Researcher: The target is a minor capsid protein from a bacteriophage (unclassified Caudoviricetes).

Target sequence: MLASSSEKADLDRLMLIWSNRFPGIPENVDLIKYEYFAAKTVGMALSSVQGAVITKKYICGGYQAKYSFEIHYQIAPPGKSDDTRLKAVEVLNKFADWAQMQRPDIGEGRRALRVETSAFASYLGATSDQYEDYMVPLKLIYEVNI

Starting minibinder: HMSAAQIEKEIYGAEIMIDLLEEMLEEAERAKAKGKGRAKAREKRRRRRAELAEYKAYRKYLRKQRKKQQ

Structure prediction before any mutation:
């Protein structure tokens, strides 16, 4: 069962702000953007396809939910060297390590319980311009009280 | 030409980026007020202000496009 579209919108905003507090964002990336990769661009982005899913309902009308998101890192064509590929994976895994130690501020009426990952960072594919996309999947477990 | 749905998606993304950049600038202004203003930080603040202005201009353009399709 999906949470409301307004709850998803709040989480998209707040989780993007929160993700940009990661101290390991590379200087040439500068910031994590929302769901975008322009052609021929090195960058990082937050994407959330599933949005927020209610996982447990409380008797008093509150609930526990999960917000699933991905952090992407697109790199310039690496050629024959694996160094930039290994660095992309390292940054994303460091993001996941950092994220799991955090309790994001997700606004009034919601409380973050934990951030989890189910997988290490991995290669997703290449763009038509041979830029490569890597990502790490994460989820925020949170609760909403009446 | 963009569809109505594409315009709404672009407005949504621009609004999220505007919120991010405003928060980043508020934090940078708080750090500056506490005497943490380095030359690199000044350049970054200027870049963030320019980016914010660009997203705001893009949102204004998109809102005009949405209105023309109504």
């Amino acid at each position: 069962m999906l949470a409301s579209s307004s709850e998803k919108a709040d989480l998209d905003r707040l989780m993007l702000i929160w993700s940009n507090r990661f101290p390991g964002i590379p200087e040439n990336v500068d910031l994590i953007k929302y769901e975008y990769f322009a052609a021929k661009t090195v960058g990082m982005a937050l994407s959330s396809v599933q949005g927020a899913v209610i996982t447990k309902k409380y008797i008093c009308g509150g609930y526990q939910a999960k917000y699933s998101f991905e952090i992407h890192y697109q790199i310039a064509p690496p050629g024959k060297s694996d160094d930039t590929r290994l660095k992309a994976v390292e940054v994303l895994n460091k993001f996941a390590d950092w994220a799991q130690m955090q309790r994001p501020d997700i606004g009034e009426g919601r409380r973050a319980l934990r951030v989890e990952t189910s997988a290490f960072a991995s290669y997703l594919g290449a763009t038509s311009d041979q830029y490569e996309d890597y990502m790490v999947p994460l989820k925020l477990i949170y609760e909403v009280n009446i | 030409h963009m569809s109505a749905a594409q315009i709404e998606k672009e407005i949504y993304g621009a609004e999220i980026m505007i919120d991010l950049l405003e928060e980043m600038l508020e934090e940078a202004e708080r750090a500056k007020a506490k005497g943490k203003g380095r030359a690199k930080a000044r350049e970054k603040r200027r870049r963030r202000r320019a980016e914010l202005a660009e997203y705001k201009a893009y949102r204004k353009y998109l809102r005009k496009q949405r209105k023309k399709q109504q």

Modeller: All structures and outcomes here are computed predictions, untested by experiment.

Researcher: Binder Tyr12 hydrogen-bonds to target Asp12, Glu15 grazes target Arg13, Ile16 contacts target Arg13, Leu16 and Tyr34, and Glu23 pairs with target Arg21. Do Tyr12Trp, Glu15Gln, Ile16Val and Glu23Trp leave binding intact?

Modeller: No, they impair predicted binding. Trp12 hydrogen-bonds to target Tyr34 instead, Val16 keeps only that tyrosine, and both salt bridges to target Arg21 disappear. Reduced packing and the lost bond to target Asp12 may contribute.

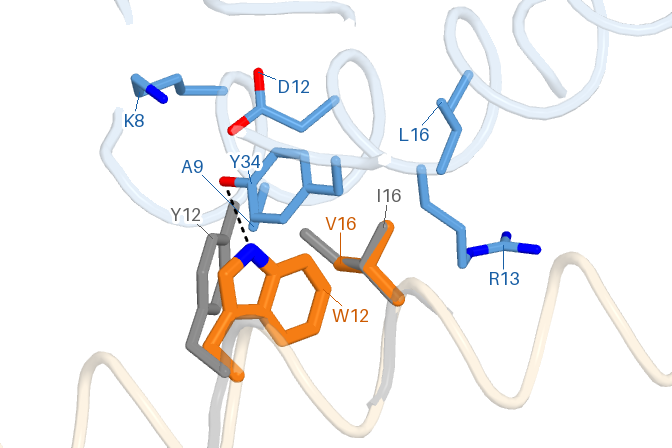
Tyr12Trp and Ile16Val near target Asp12, Arg13 and Tyr34, with old side chains gray, new ones orange and target residues blue. Here and below, any dashes link polar atoms that lie close in one sampled model; the text counts only contacts that most of the models share.

Researcher: Binder Met17 rests against target Lys33, Glu23 pairs with target Arg21, and Arg48 with target Asp30, which binder Glu51 also approaches. Do Met17Glu, Glu23Gln, Arg48Ile and Glu51Ala improve or worsen binding?

Modeller: They greatly worsen predicted binding. No reliable complex emerges, but charging a packing residue while removing salt bridges is plausibly costly.

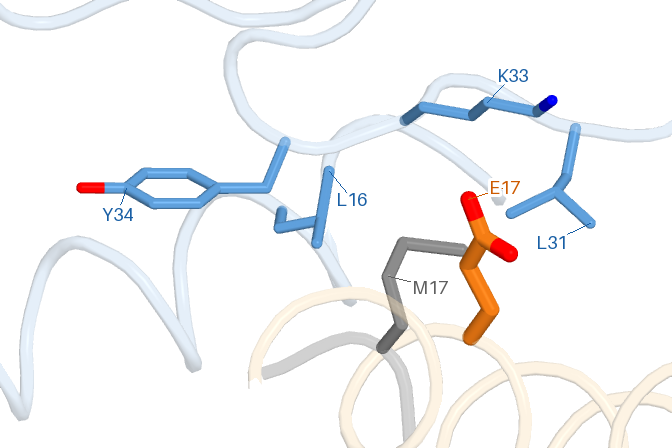
Met17Glu near target Lys33 and Tyr34.

Researcher: Binder Lys44 and Arg48 both form salt bridges with target Asp30. What's the verdict on Lys44Arg with Arg48His?

Modeller: Favourable: predicted binding improves, making this the current lead. Arg44 keeps the bridge and adds a hydrogen bond to that aspartate's backbone, while His48 hydrogen-bonds to the aspartate and meets target Leu31. Either mutation could help by fitting this loop more closely.

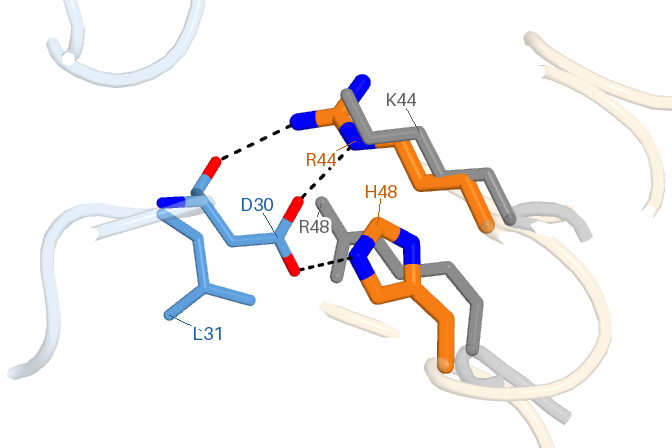
Arg48His and Lys44Arg beside target Asp30 and Leu31.

Researcher: Binder Glu23 contacts target Ile17 and Arg21, and Tyr55 brushes target Lys33. Is the binder worse than the current lead after Glu23Tyr and Tyr55Phe?

Modeller: No, it is predicted to bind about the same, so the lead stays. Tyr23 lies against target Ile17 and hydrogen-bonds to target Arg21, perhaps offsetting the salt bridges lost from binder positions 23 and 27.

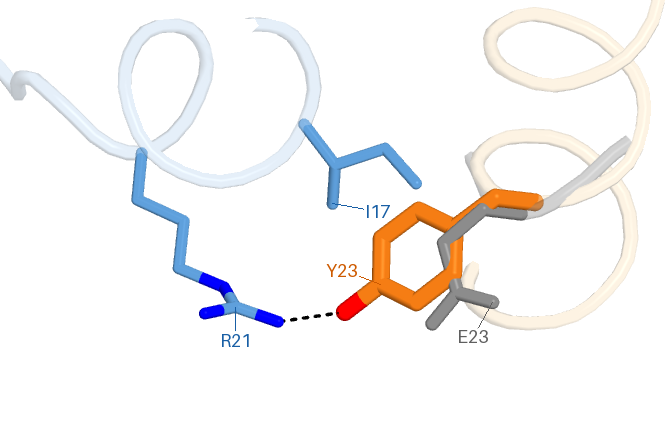
Glu23Tyr beside target Ile17 and Arg21.

Researcher: In the current lead, Lys9, Glu27 and Arg44 pair with target Glu35, Arg21 and Asp30 respectively, and Met17 contacts target Lys33 and Tyr34. Do Lys9Arg, Met17Asp, Glu27Ala and Arg44Ile make the binder stick better?

Modeller: No, predicted binding is far worse, with no dependable placement. Aspartate probably replaces methionine's packing poorly, and isoleucine cannot reproduce arginine's polar bonds.

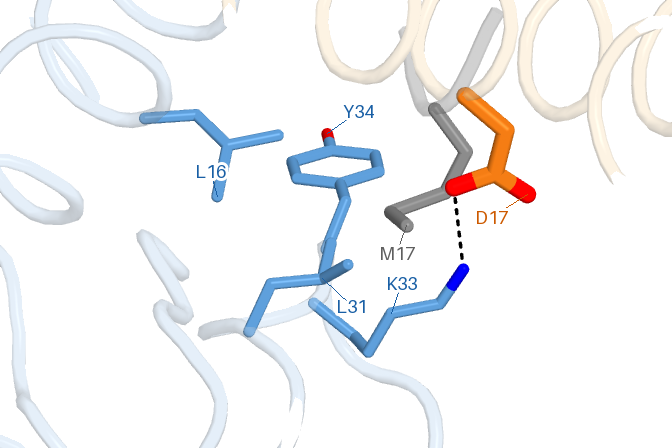
Met17Asp near target Lys33 and Tyr34.

Researcher: Binder Tyr12 contacts target Ala9, Asp12 and Tyr34, Glu27 pairs with target Arg21, and Arg47 with target Asp30, near binder Glu51. Does binding survive Tyr12Leu, Glu27Asp, Arg47Met and Glu51Ile intact?

Modeller: No, modelled binding is severely impaired. Leu12 reaches only target Ala9, Met47 merely skims target Asp30, and the other two make no lasting contact. Losing the tyrosine's contacts and the arginine's charge probably matters.

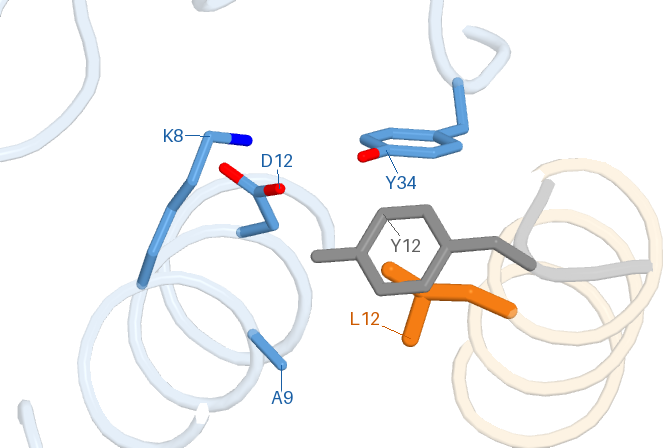
Tyr12Leu near target Ala9, Asp12 and Tyr34.

Researcher: Binder Leu20 sits against target Leu16, Ile17 and Asn20, while Tyr12 bonds to target Asp12. Can you tell me whether Tyr12Trp with Leu20Trp improves or worsens binding?

Modeller: It sharply worsens predicted binding. The binder has no trustworthy position, so crowding by the larger rings is only a guess.

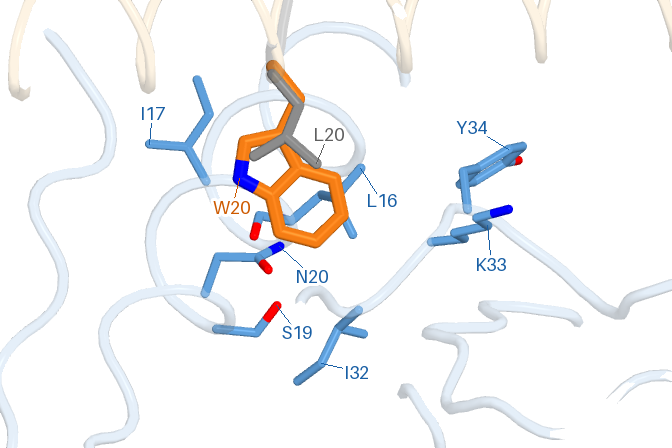
Leu20Trp, overlaid on the earlier design's pose, near target Leu16, Ile17 and Asn20.

Researcher: Binder Ile16 and Asp19 both touch target Arg13, Glu23 pairs with target Arg21, and Glu51 lies near target Asp30. What's the verdict on Ile16Leu, Asp19Ala, Glu23Tyr and Glu51Met?

Modeller: Favourable: computed binding improves, and this becomes the current lead. Binder Leu16 contacts target Asp12, Arg13 and Tyr34, Ala19 retains target Arg13, and Tyr23 hydrogen-bonds to target Arg21. Met51 trades a likely charge repulsion for packing against target Leu31, a plausible gain, although no variant isolates it.

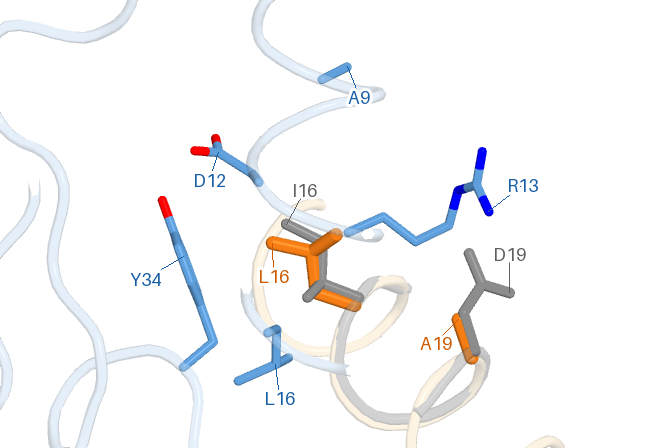
Ile16Leu and Asp19Ala near target Asp12, Arg13 and Tyr34.

Researcher: Binder Ile7 and Arg66 make no persistent target contact. Is binding worse after Ile7Val and Arg66Gln?

Modeller: No, it is predicted to be about the same. Neither replacement engages the target, which probably explains it, and neither is kept.

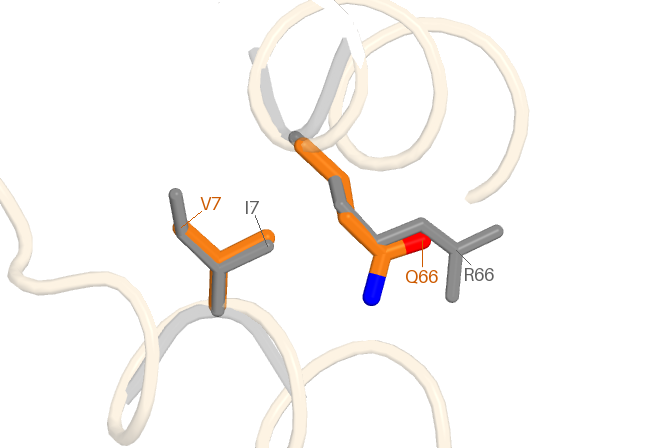
Ile7Val and Arg66Gln, with no target residue close enough to draw.

Researcher: Binder Glu10 grazes target Phe37, and Tyr55 grazes target Lys33. Do Glu10Tyr and Tyr55Phe make the binder stick better?

Modeller: No, predicted binding stays roughly where it was, and the lead stands. Neither ring settles against the target, suggesting these positions are peripheral.

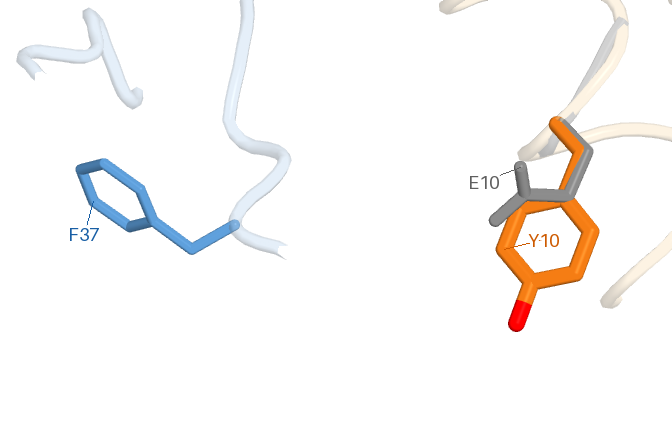
Glu10Tyr near target Phe37.

Researcher: Binder Tyr12 and Tyr23 hydrogen-bond to target Asp12 and Arg21 respectively, Leu20 contacts the target helix, and Arg47 pairs with target Asp30. Do Tyr12Phe, Leu20Phe, Tyr23Phe and Arg47Leu leave binding intact?

Modeller: No, they heavily impair predicted binding. Phe20 keeps leucine's partners, but Phe12 lacks the hydrogen bond, and Phe23 and Leu47 disengage. Binder Ala19 and Met24 also lose their packing. The missing hydroxyls and positive charge are likely contributors.

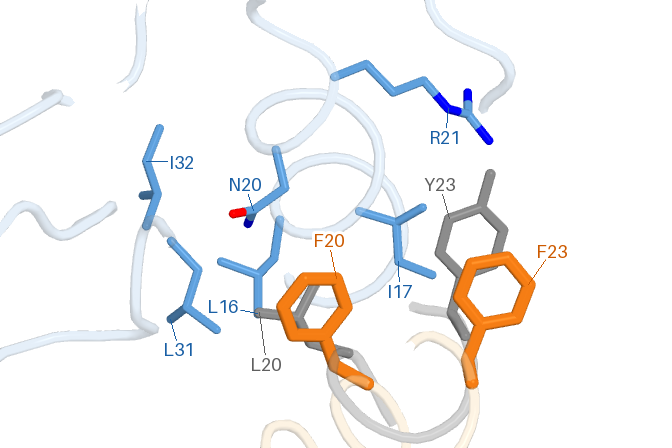
Leu20Phe and Tyr23Phe near target Leu16, Ile17, Asn20 and Arg21.

Researcher: Binder Lys9 now only brushes target Glu35, Tyr12 bonds to target Asp12, and Arg44 and Arg47 pair with target Asp30. Do Lys9Ser, Tyr12Met, Arg44Gln and Arg47Glu improve or worsen binding?

Modeller: They worsen it in the prediction. Ser9 and Met12 lack stable contacts. Gln44 still hydrogen-bonds to target Asp30, but both salt bridges go and Glu47 brings a like charge close, probably repelling that loop.

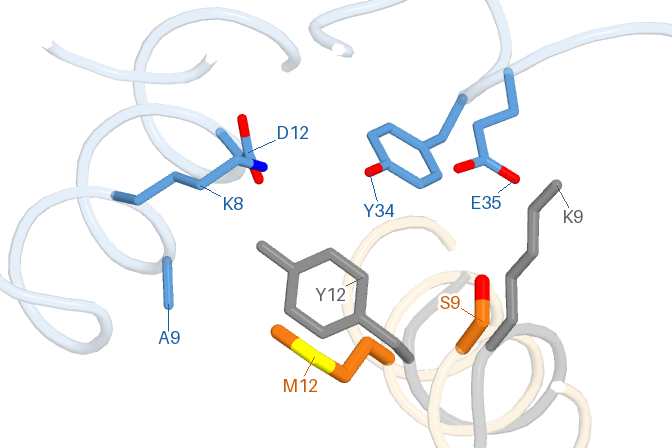
Tyr12Met and Lys9Ser near target Asp12, Tyr34 and Glu35.

Researcher: Binder Glu10 skims target Phe37, and Met24 leans on target Leu31. What's the verdict on Glu10Tyr with Met24Glu?

Modeller: Neutral. Predicted binding is essentially unchanged, so neither is kept. Glu24 still touches target Leu31 and gains a salt bridge to target Arg21, but binder Tyr23 loses its hydrogen bond to that arginine. The changes may cancel.

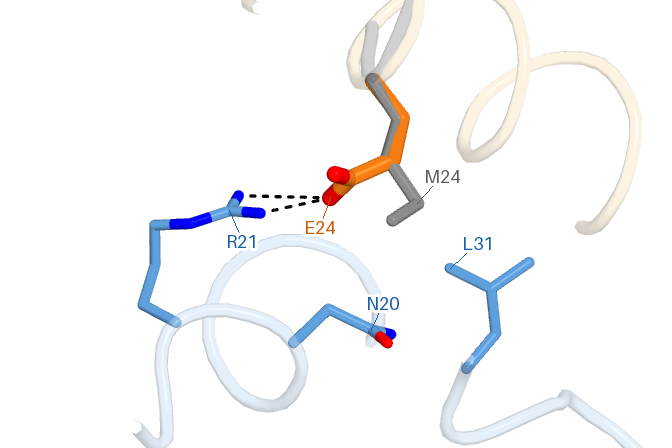
Met24Glu near target Asn20, Arg21 and Leu31.

Researcher: Binder Lys9 and Glu10 lightly touch target Glu35 and Phe37 respectively. Is the binder worse than the current lead after Lys9Met and Glu10Tyr?

Modeller: No, expected binding is similar, and the lead stays. Neither new residue holds a contact, and the old ones probably contribute little.

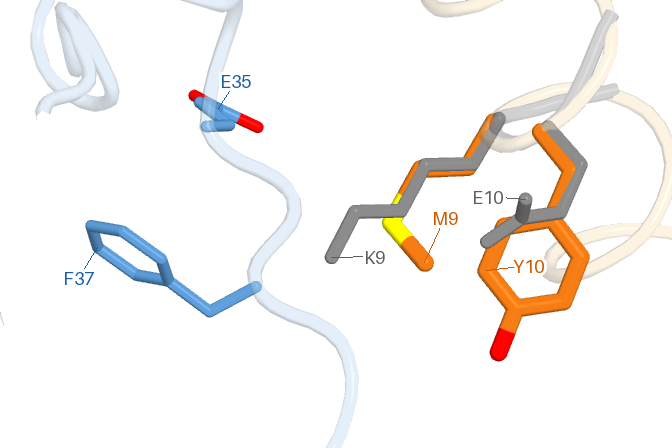
Glu10Tyr and Lys9Met near target Glu35 and Phe37.

Researcher: Binder Met17 contacts target Lys33 and Tyr34, Leu20 and Tyr23 share target Ile17, and Met51 meets target Leu31. Do Met17Gln, Leu20Glu, Tyr23Asp and Met51Leu make the binder stick better?

Modeller: No, they make predicted binding far worse, leaving no credible bound arrangement. Placing acids against the target's hydrophobic Leu16 and Ile17 is a likely cause.

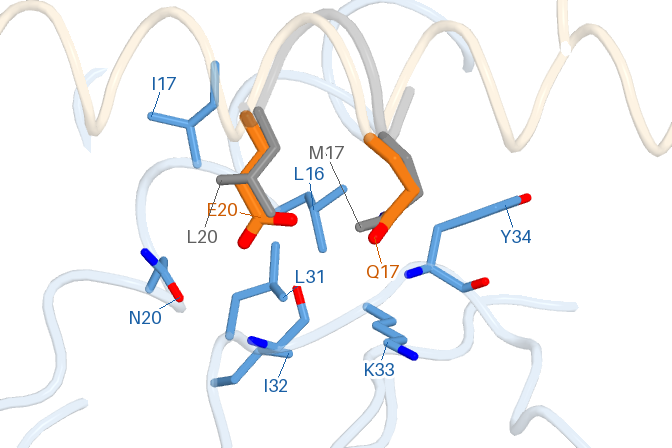
Leu20Glu and Met17Gln near target Leu16, Ile17, Lys33 and Tyr34.

Researcher: Binder Tyr12 and Leu16 both contact target Asp12 and Tyr34, Leu20 meets the target helix, and Arg47 pairs with target Asp30. Is binding intact after Tyr12Glu, Leu16Gln, Leu20Asn and Arg47Asn?

Modeller: No, modelled binding suffers badly, and the binder's placement is uncertain. The polar replacements presumably sacrifice hydrophobic packing and a salt bridge, while Glu12 could repel target Asp12.

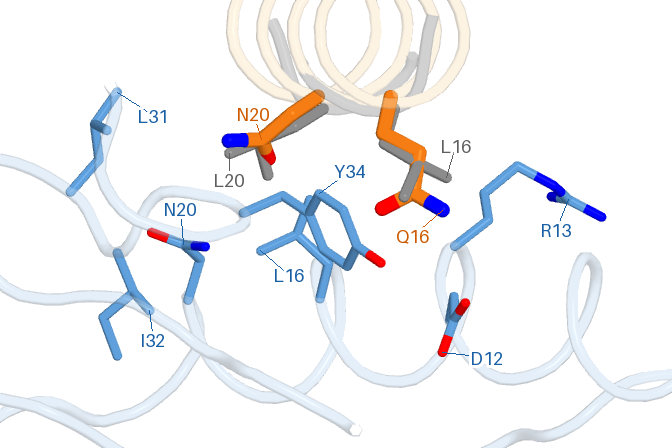
Leu16Gln and Leu20Asn, overlaid on the earlier design's pose, near target Arg13, Leu16, Asn20 and Tyr34.

Researcher: Binder Tyr12 contacts target Ala9, Asp12 and Tyr34, and Ala19 touches target Arg13. Does Tyr12Leu with Ala19Trp improve or worsen binding?

Modeller: It greatly worsens predicted binding. Trp19 reaches target Ile17 as well as Arg13, but Leu12 has no lasting partner. Losing the tyrosine probably outweighs the extra packing, though the tryptophan could also hurt.

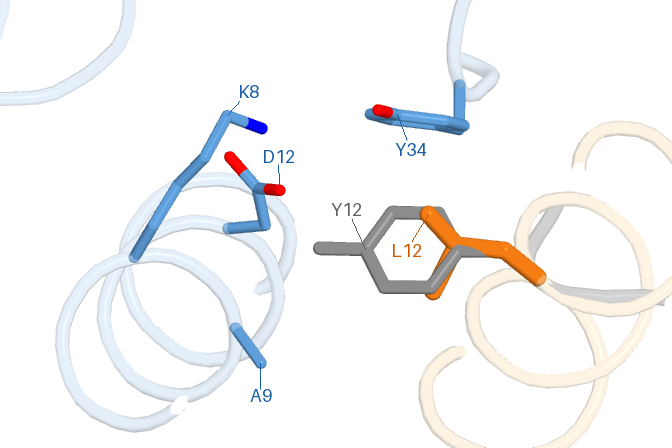
Tyr12Leu beside target Ala9, Asp12 and Tyr34.

Researcher: Which design is best overall?

Modeller: The one carrying Lys44Arg and Arg48His plus Ile16Leu, Asp19Ala, Glu23Tyr and Glu51Met. It is predicted to bind better than the start, with a confidently modelled interface.

Final sequence: HMSAAQIEKEIYGAELMIALLEYMLEEAERAKAKGKGRAKARERRRRHRAMLAEYKAYRKYLRKQRKKQQ

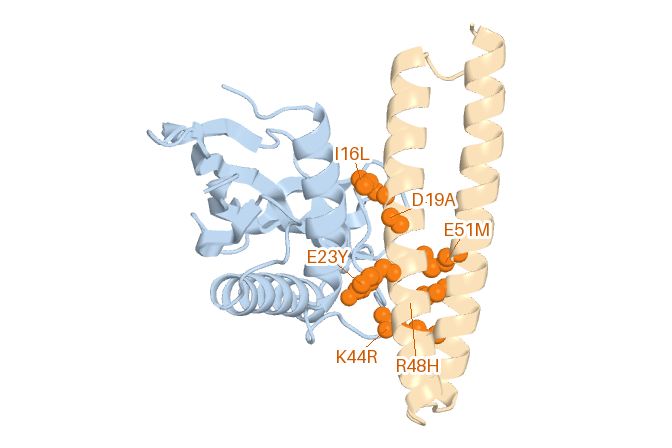
The whole final complex, with the target pale blue, the binder pale orange and side chains that differ from the start as orange spheres.

Researcher: What does this target want from a binder?

Modeller: On the binder's first helix, the predictions favour tyrosine at 12, packing on target Ala9 and Tyr34 while hydrogen-bonding to target Asp12. They favour hydrophobic residues at 16, 17 and 20, facing target Tyr34, Leu16 and Ile17. Alanine suffices at 19, and tyrosine at 23 spans target Ile17 and Arg21.

On the second helix, they favour arginines at 44 and 47 and histidine at 48 around target Asp30. Binder Lys40 pairs with target Glu27, and Met51 joins binder Met24 against target Leu31.

The predictions argue against replacing binder Tyr12 or Arg47, putting polar residues at 17 or 20, or putting aromatic rings at 20. Changes at binder positions 7, 9, 10, 55 and 66 show no predicted gain. Because every variant combines mutations, these preferences for individual positions remain inferences.